The target was the flagellar secretion chaperone FliS from Oceanospirillales, and the starting design was a 113-residue nanobody (VHH). All structures and binding effects here were computed rather than measured.

Target sequence: MSTTPTDLYKSVEQDNEIPPHERVRMLLNTAITKLERAQQAHKEGDVVGRGELMGDVVTIIGFLQAALDKDQGGEIADNLDALYDYMTRRLGAFYLDQSLDSLVEVGKLLEDMREAWDGVAEQMKDQ

Starting nanobody: DVQLQASGGGSVQAGGSLRLSCVASQNIDTFWVLGWYRQVPGSQRERVALIVRDEPEYAGSVEGRFTISRDNAKNSIYLQMNNLKPEDSAVYYCRAFKWKSYWGQGTQVTVSS

Computed backbone of the complex, before any changes:
């Protein structure tokens, strides 16, 4: 079932019983899954499907980036902002070189971030 | 615990060059973001240059004049500063980020006109 990133974000944001940390984790999980599917779509020659899945990933990264509290998150939020910008640029580089390396690298960064998110979220709230 | 030791600051006349170094106490290739920031007294610390994974980014005011680089074998981050201007005078801080930020102690750069 294909849910648009905007629908997912609105659904997660409106559910007051989903903790904020879990909302970020759900977005990360969705981005990782869509990026894996985009890689497979590329291998199968499904240009439209790959494009839609990559677009969804970029949108989810945008939601994660927009959710950063730069005023209260300090330098950690600034560095996450830069990392999200890098991910978007790296995905954009795919359109220049058609290399799956860009998608693989972004996927690894998202997986690394998902695994570490409890630690990152704790630092952003309170040292 | 990661410690960063910054060095290479000093006084130089406008148009001159300096190379800042920052040595980390552990392997720097595990960090997501490495960078240099600078601060003038009474102002907020500002971003100068970053390496996000393997891609450098620069503040507009230093692009074309400054080059950030890294040497993983020496656990070091560098900032080559060319064509220095008086407005580049500040304390320069290196930073490494994964999970939390680690900051160097700062090194003073003073550019006289």
């Amino acid at each position: 079932m294909s849910t648009t990133p905007t629908d997912l974000y609105k659904s997660v944001e409106q559910d007051n019983e989903i903790p904020p940390h879990e909302r970020v984790r759900m977005l990360l999980n969705t981005a990782i899954t869509k990026l894996e599917r985009a890689q497979q779509a590329h291998k199968e020659g499904d240009v439209v499907g790959r494009g839609e899945l990559m677009g969804d990933v970029v949108t989810i990264i945008g939601f994660l980036q927009a959710a950063l509290d730069k005023d209260q998150g300090g330098e950690i939020a600034d560095n996450l902002d830069a990392l999200y910008d890098y991910m978007t640029r790296r995905l954009g580089a795919f359109y220049l070189d058609q290399s799956l390396d860009s998608l693989v690298e972004v996927g690894k960064l998202l997986e690394d971030m998902r695994e570490a998110w409890d630690g990152v979220a704790e630092q952003m709230k309170d040292q | 615990d990661v410690q960063l030791q910054a060095s290479g600051g000093g006084s130089v006349q406008a148009g001159g060059s300096l190379r800042l170094s920052c040595v980390a106490s552990q392997n720097i290739d595990t960090f997501w973001v490495l960078g240099w920031y600078r601060q003038v007294p009474g102002s907020q610390r500002e971003r100068v240059a970053l390496i996000v994974r393997d891609e450098p980014e620069y503040a507009g005011s230093v692009e074309g004049r400054f080059t950030i680089s890294r040497d993983n074998a020496k656990n070091s981050i560098y900032l080559q500063m060319n064509n220095l201007k008086p407005e580049d005078s500040a304390v320069y801080y290196c930073r490494a980020f994964k999970w939390k930020s680690y900051w160097g102690q700062g090194t003073q750069v003073t550019v006289s006109s």

Numbering runs sequentially along each chain, not by an antibody scheme. The nanobody sat against a helical face of FliS. Its CDR1 residue Trp32 and CDR3 residue Phe97 covered a largely nonpolar patch that included the target's Ile76, Leu80, Leu83 and Met113. CDR2 lay over the target's Ala82, Tyr86 and Arg89, while CDR3 also reached Glu75, Asp112, Ala116 and Gln123.

Each candidate was made by mutating the parent sequence, meaning the best nanobody so far, and was compared with it.

## Candidate 1

Note on Arg53Gln + Phe97Asn: predicted binding went down. Arg53 in CDR2 had rested against the target's Tyr86 and Leu109, and Phe97 against its Ile76, Asn79 and Leu80. The variant could not be placed reliably. A small polar amide was probably a poor substitute for a ring on that greasy surface, though either mutation could have been responsible.

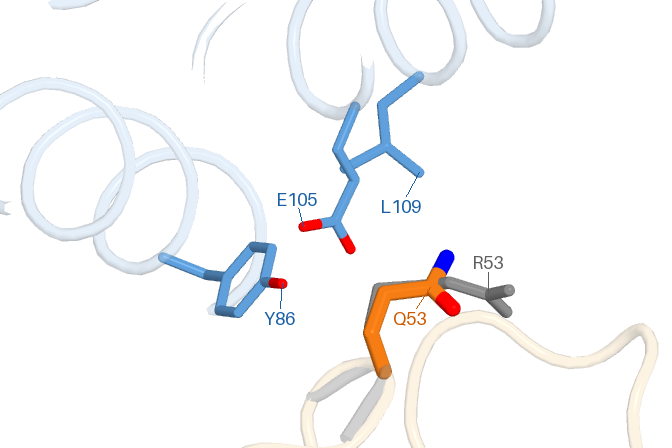
Arg53Gln, laid onto the earlier design's pose, with the old side chain gray, the new one orange and the target's Tyr86, Glu105 and Leu109 blue. Here and below, any dashes link polar atoms that lie close in one sampled model; the discussion ignores those that don't recur across predictions.

## Candidate 2

The Leu50Ile + Arg53His variant looked like a worse binder than the parent sequence in the prediction. Its position on FliS was uncertain. Leu50 in CDR2 had only grazed the target's Ala82, so the likelier cost was histidine lacking arginine's reach along Tyr86 and Leu109.

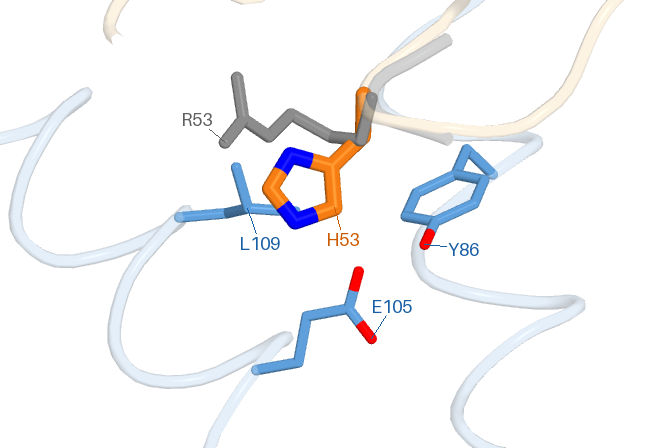
Arg53His with the target's Tyr86, Glu105 and Leu109.

## Candidate 3

Val52Ile + Glu57Asp weakened predicted binding to the target. In CDR2, Val52 had nestled against the target's Ala82, Leu83 and Tyr86, and Glu57 had formed a salt bridge with its Arg89. No dependable binding mode emerged. Isoleucine may have crowded a snug site, or aspartate may have fallen short of the arginine.

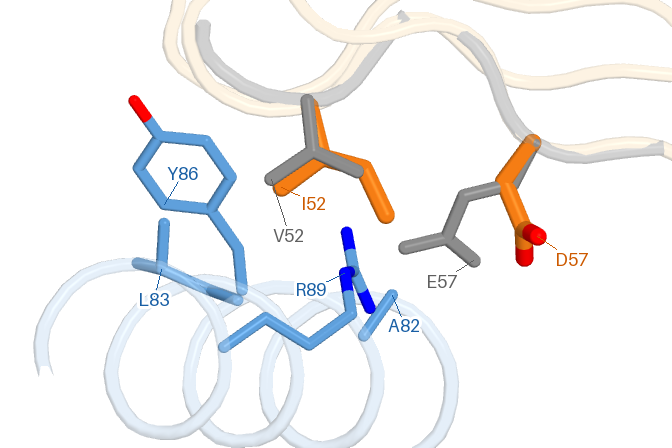
Val52Ile + Glu57Asp, laid onto the earlier design's pose, with the target's Ala82, Leu83, Tyr86 and Arg89.

## Candidate 4

The modelled interaction between the target and the Trp32Met + Phe97Asn variant suffered. Trp32 had covered the target's Leu83, Asp112 and Met113, next to the patch under Phe97. Removing both rings plausibly stripped out the hydrophobic center of the interface, and the variant found no clear resting place.

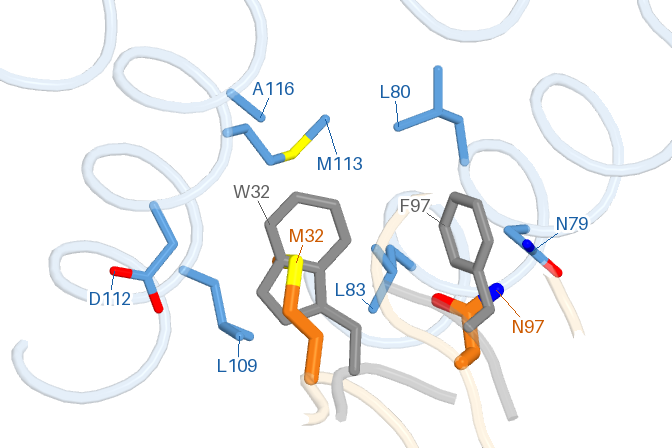
Trp32Met + Phe97Asn with the target's Leu80, Leu83, Asp112 and Met113.

## Candidate 5

In the Glu57Asp + Lys100Arg variant, the bond with the target was predicted to be weaker than in the parent sequence. Glu57 had paired with the target's Arg89, and Lys100 in CDR3 had leaned on its Gln123. Both mutations preserved charge, yet the complex was poorly defined, leaving the cause unclear.

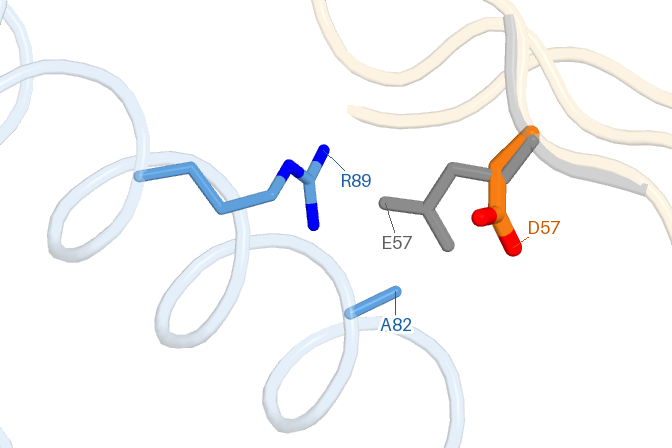
Glu57Asp, laid onto the earlier design's pose, with the target's Ala82 and Arg89.

## Candidate 6

Note on Glu57Asn + Phe97Ala + Lys98Gly: computed binding went down. The mutations removed the charges that had paired with the target's Arg89 and Asp112, along with the ring over its Ile76 and Leu80. Glycine may also have loosened CDR3. No trustworthy placement remained to tell these effects apart.

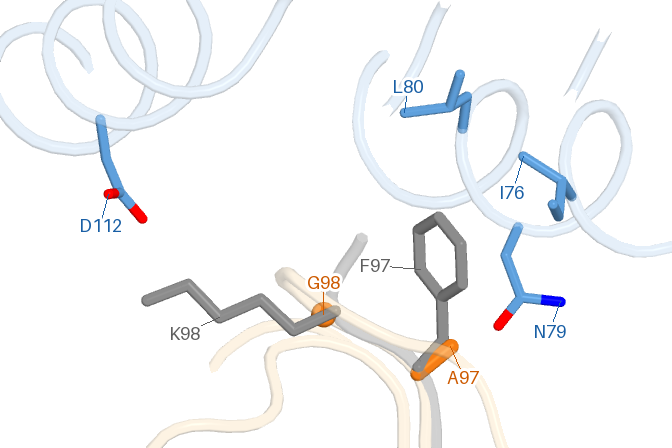
Phe97Ala + Lys98Gly, laid onto the earlier design's pose, with the target's Ile76, Asn79, Leu80 and Asp112.

## Candidate 7

The Glu57Asp + Lys100Asn variant was modelled as a poorer binder than the parent sequence. The side chains that had met the target's Arg89 and Gln123 were both shortened, and the docking became uncertain. Asp57 had now appeared in three losing candidates, which cast suspicion on it without isolating it.

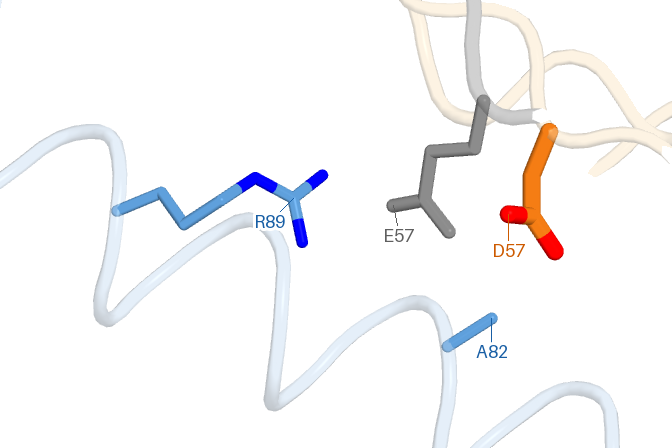
Glu57Asp with the target's Ala82 and Arg89.

## Candidate 8

Glu55Met + Glu57Lys strengthened predicted binding to the target. Both CDR2 glutamates had formed salt bridges with the target's Arg89, and Glu55 had also touched Tyr86. Now Met55 lay along the target's Asp85, Tyr86 and Arg89, while Lys57 touched Ala82 and paired with Asp85.

This face of FliS is mostly acidic, so replacing negative charges with a flexible nonpolar chain and a positive one probably outweighed the lost pairing with Arg89. The variant became the parent sequence.

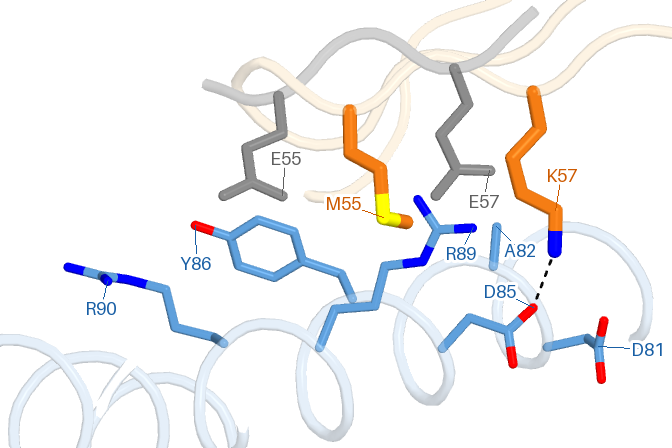
Glu55Met + Glu57Lys with the target's Asp81, Ala82, Asp85, Tyr86 and Arg89.

## Candidate 9

The computed interaction between the target and the Leu50Met + Val52Asp + Trp99Leu variant suffered badly. Leu50 had made only glancing contacts, while Trp99 in CDR3 had rested on the target's Ala116 and Val120. The variant had no convincing fit. Asp52 was the natural suspect, since it put a charge where valine had met the target's Ala82, Leu83 and Tyr86.

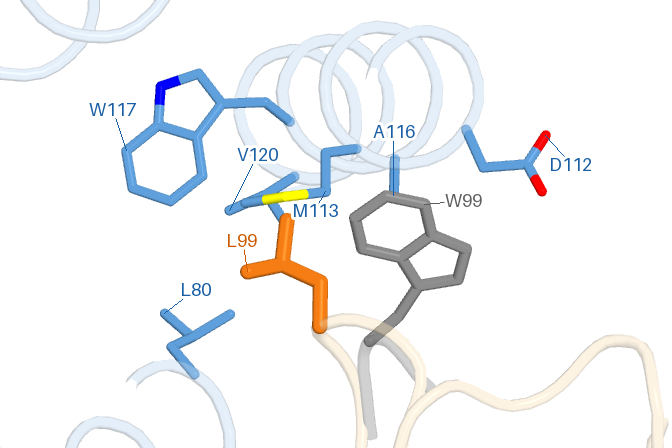
Trp99Leu with the target's Met113, Ala116 and Val120.

## Candidate 10

In the Thr30Gln + Trp99Val + Lys100Arg variant, the bond with the target was predicted to be stronger than in the parent sequence. Position 30 in CDR1 made no lasting contact before or after, and Arg100, like the lysine, only brushed the target's Gln123. Val99 met the target's Gly119 and Val120, where tryptophan had met Ala116 and Val120.

A compact side chain may have let CDR3 settle closer to the helix. The nanobody's framework Arg45 also gained a salt bridge to the target's Glu75. All three mutations were carried forward.

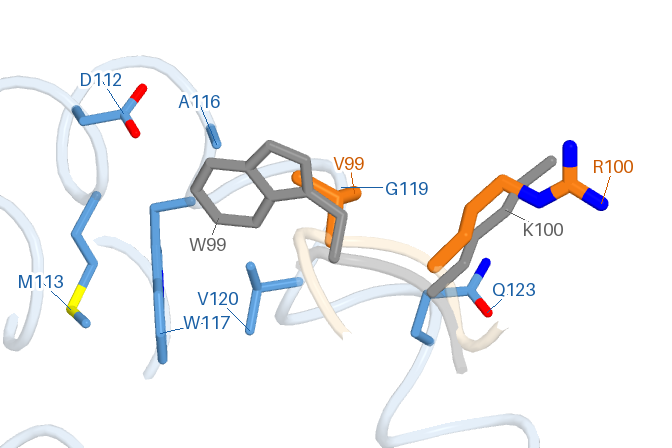
Trp99Val + Lys100Arg with the target's Ala116, Gly119, Val120 and Gln123.

## Candidate 11

Note on Arg95Lys + Phe97Trp: predicted binding went up. Arg95 in CDR3 had touched the target's Glu75 and hydrogen-bonded to its backbone. Lys95 instead formed a salt bridge with Glu75 and a hydrogen bond to Asn79. Trp97 kept the target's Asn79 and Leu80 and exchanged Ile76 for Val120, its larger ring apparently spanning the neighboring helices.

The nanobody's Arg47 and Leu50 came to rest on the target's Asp78, and its Ser101 hydrogen-bonded to Glu75. Meanwhile, its Trp32, Tyr37 and Arg45 lost their links to Val120, Asn79 and Glu75, respectively. This variant became the parent sequence.

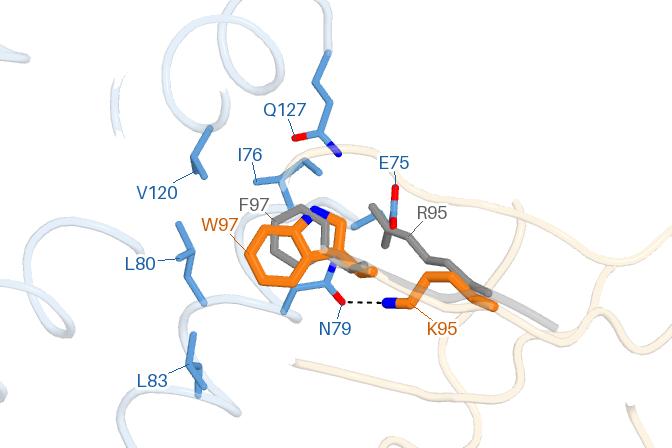
Arg95Lys + Phe97Trp with the target's Glu75, Ile76, Asn79, Leu80 and Val120.

## Candidate 12

The Met55Asp + Trp97Phe + Val99Trp variant looked like a far worse binder than the parent sequence in the model. Asp55 paired with the target's Arg89 but lost touch with Asp85, which might have repelled it. Phe97 and Trp99 resumed their earlier contacts, and the nanobody's Arg47 and Leu50 came off the target's Asp78. Restoring a salt bridge to Arg89 did not make up for the other changes.

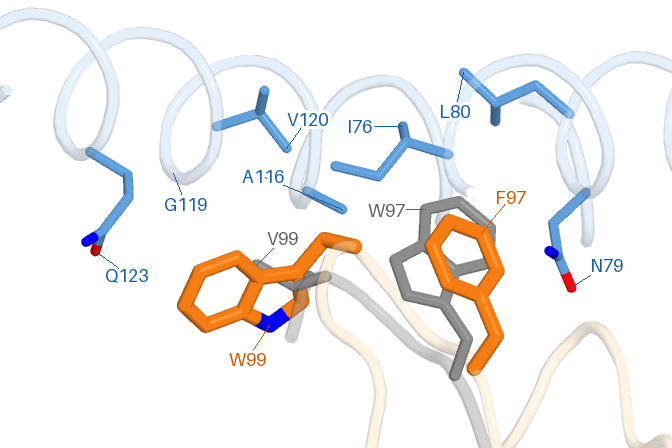
Trp97Phe + Val99Trp with the target's Ile76, Leu80, Ala116 and Val120.

## Candidate 13

Trp32Leu + Arg100Asn weakened modelled binding to the target. Trp32 had spread across the target's Leu83, Asp112, Met113 and Ala116 and hydrogen-bonded to Asp112, whereas leucine merely touched Asp112. The nanobody's Trp97 also slipped off the target's Leu80. Asn100 gained a hydrogen bond to the target's Gln123, but this apparently could not offset the lost packing.

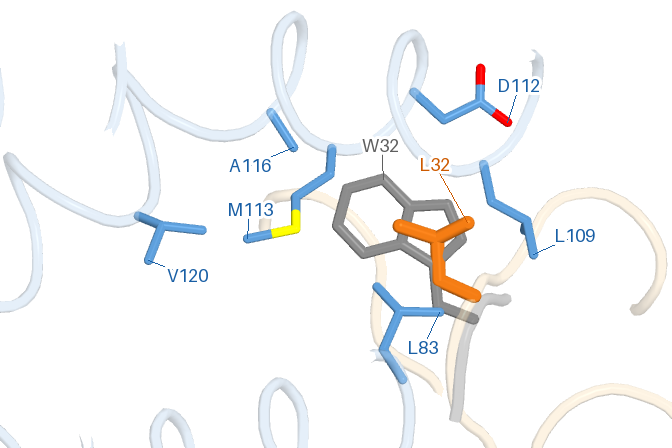
Trp32Leu with the target's Leu83, Asp112, Met113 and Ala116.

## Candidate 14

The predicted interaction between the target and the Arg53Ile + Lys57His + Val99Tyr variant suffered severely. In the parent sequence, Arg53 had paired with the target's Glu105, and Lys57 with its Asp81 and Asp85. Neither isoleucine nor a mostly neutral histidine was likely to replace those attractions, and tyrosine brought bulk back beside the target's Gly119. The variant's orientation was unresolved.

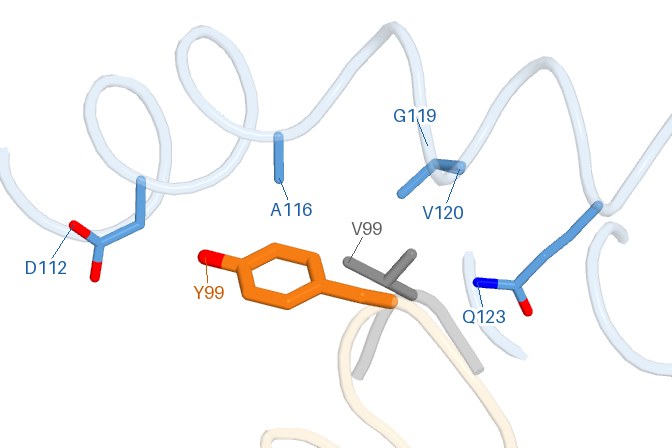
Val99Tyr with the target's Ala116, Gly119 and Val120.

## Candidate 15

In the Leu50Ile + Val99Thr variant, the bond with the target was computed to be weaker than in the parent sequence. Ile50 left the target's Asp78 and only skimmed Ala82. Thr99 traded the target's Gly119 and Val120 for Ala116 and a backbone hydrogen bond to Gln123, and the nanobody's Lys95 lost its hydrogen bond to Asn79. Threonine is about valine's size, so nonpolar character may have mattered too.

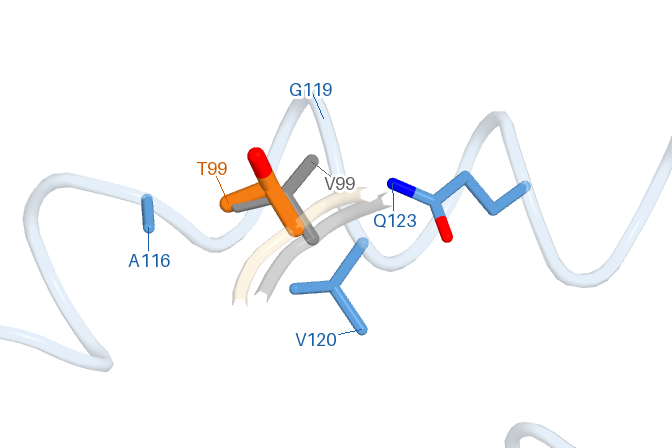
Val99Thr with the target's Ala116, Gly119, Val120 and Gln123.

## Candidate 16

Note on Leu50Thr + Trp97Leu + Val99Trp: predicted binding fell sharply. The original residues had packed against the target's Asp78, Asn79, Leu80, Gly119 and Val120, but the variant yielded no credible arrangement. Leu97 probably underfilled its site, and moving the large ring to position 99 did not rescue the design.

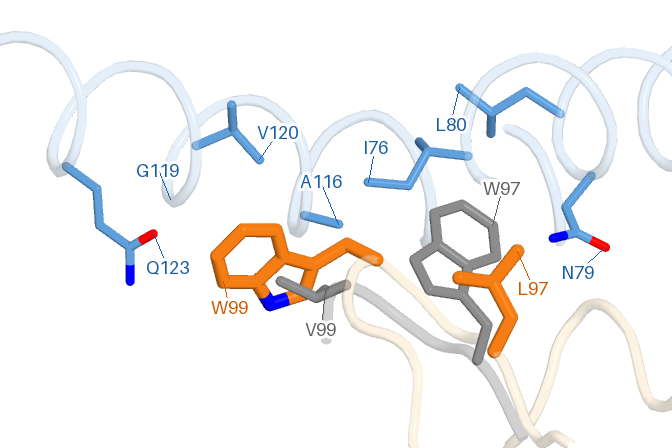
Trp97Leu + Val99Trp with the target's Asn79, Leu80, Gly119 and Val120.

## Candidate 17

The Val52Phe + Trp97Leu + Ser101Tyr variant was predicted to be a much poorer binder than the parent sequence. It could not be positioned with any certainty. Besides the loss of Trp97, phenylalanine may have overfilled the space by the target's Ala82, Leu83 and Tyr86, and tyrosine may have disrupted the hydrogen bond from Ser101 in CDR3 to the target's Glu75.

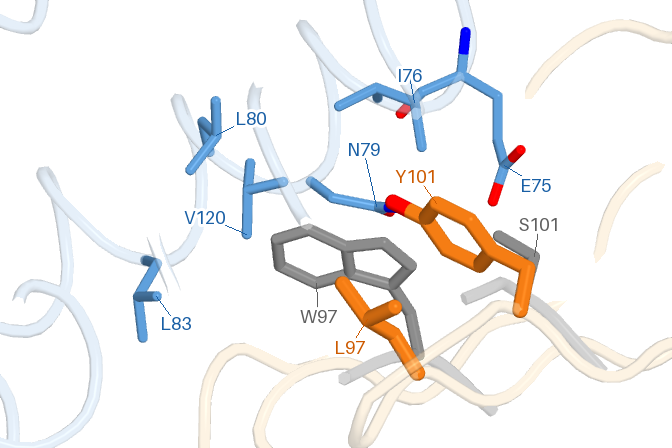
Trp97Leu + Ser101Tyr, laid onto the earlier design's pose, with the target's Glu75, Asn79, Leu80 and Val120.

## Candidate 18

Trp32His + Trp97His greatly weakened computed binding to the target. His32 kept the hydrogen bond to the target's Asp112 and touched Leu83 and Leu109, but lost Met113 and Ala116. His97 hydrogen-bonded to the target's Asn79 but abandoned Leu80 and Val120. The nanobody's Lys98 also lost its salt bridge to Asp112. The smaller, more polar rings seemed unable to replace tryptophan's broad hydrophobic surface.

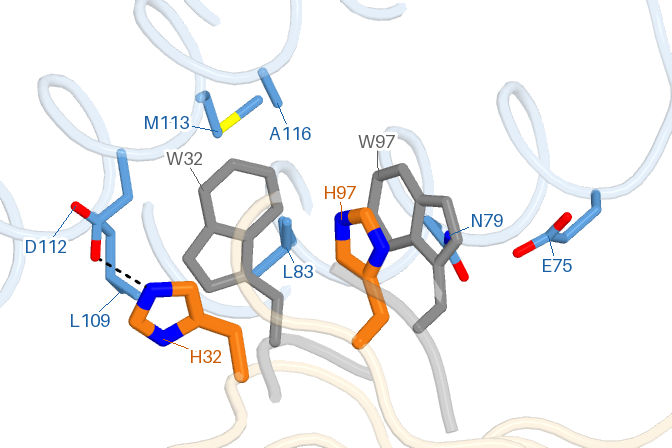
Trp32His + Trp97His with the target's Asn79, Leu83, Asp112, Met113 and Ala116.

## What FliS wants from a binder

The best design was Candidate 11, carrying Thr30Gln + Glu55Met + Glu57Lys + Arg95Lys + Phe97Trp + Trp99Val + Lys100Arg. It had a confidently modelled interface and was predicted to bind far better than the starting nanobody.

Final nanobody: DVQLQASGGGSVQAGGSLRLSCVASQNIDQFWVLGWYRQVPGSQRERVALIVRDMPKYAGSVEGRFTISRDNAKNSIYLQMNNLKPEDSAVYYCKAWKVRSYWGQGTQVTVSS

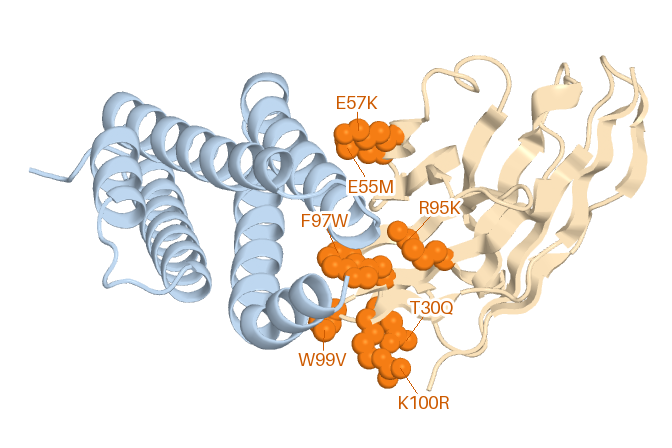
The whole final complex, with the target pale blue, the binder pale orange and the side chains that differ from the start as orange spheres.

No mutation was tried alone, so the preferences at individual positions are inferences. The predictions favored large aromatic residues at the center: the binder's Trp32 over the target's Leu83, Met113 and Ala116, and its Trp97 over Asn79, Leu80 and Val120. On either side they favored compact nonpolar residues, with Val52 against the target's Ala82, Leu83 and Tyr86 and Val99 against its Gly119 and Val120. The binder's Met55 suited the target's Tyr86, and its Leu50 rested on Asp78.

Around this core, the predictions favored long, positive side chains facing the target's acids. The binder's Arg47 paired with Asp78, Arg53 with Glu105, Lys57 with Asp81 and Asp85, Lys95 with Glu75, and Lys98 with Asp112. Its positions 30 and 100 contributed little direct contact.

The predictions argued against smaller or more polar residues at binder positions 32 and 97, added bulk or charge at 52, large rings or a polar side chain at 99, shorter residues at 53, and acids at 55 and 57 aimed at the target's Arg89. New hydrogen bonds did not rescue the candidates that gave up hydrophobic packing.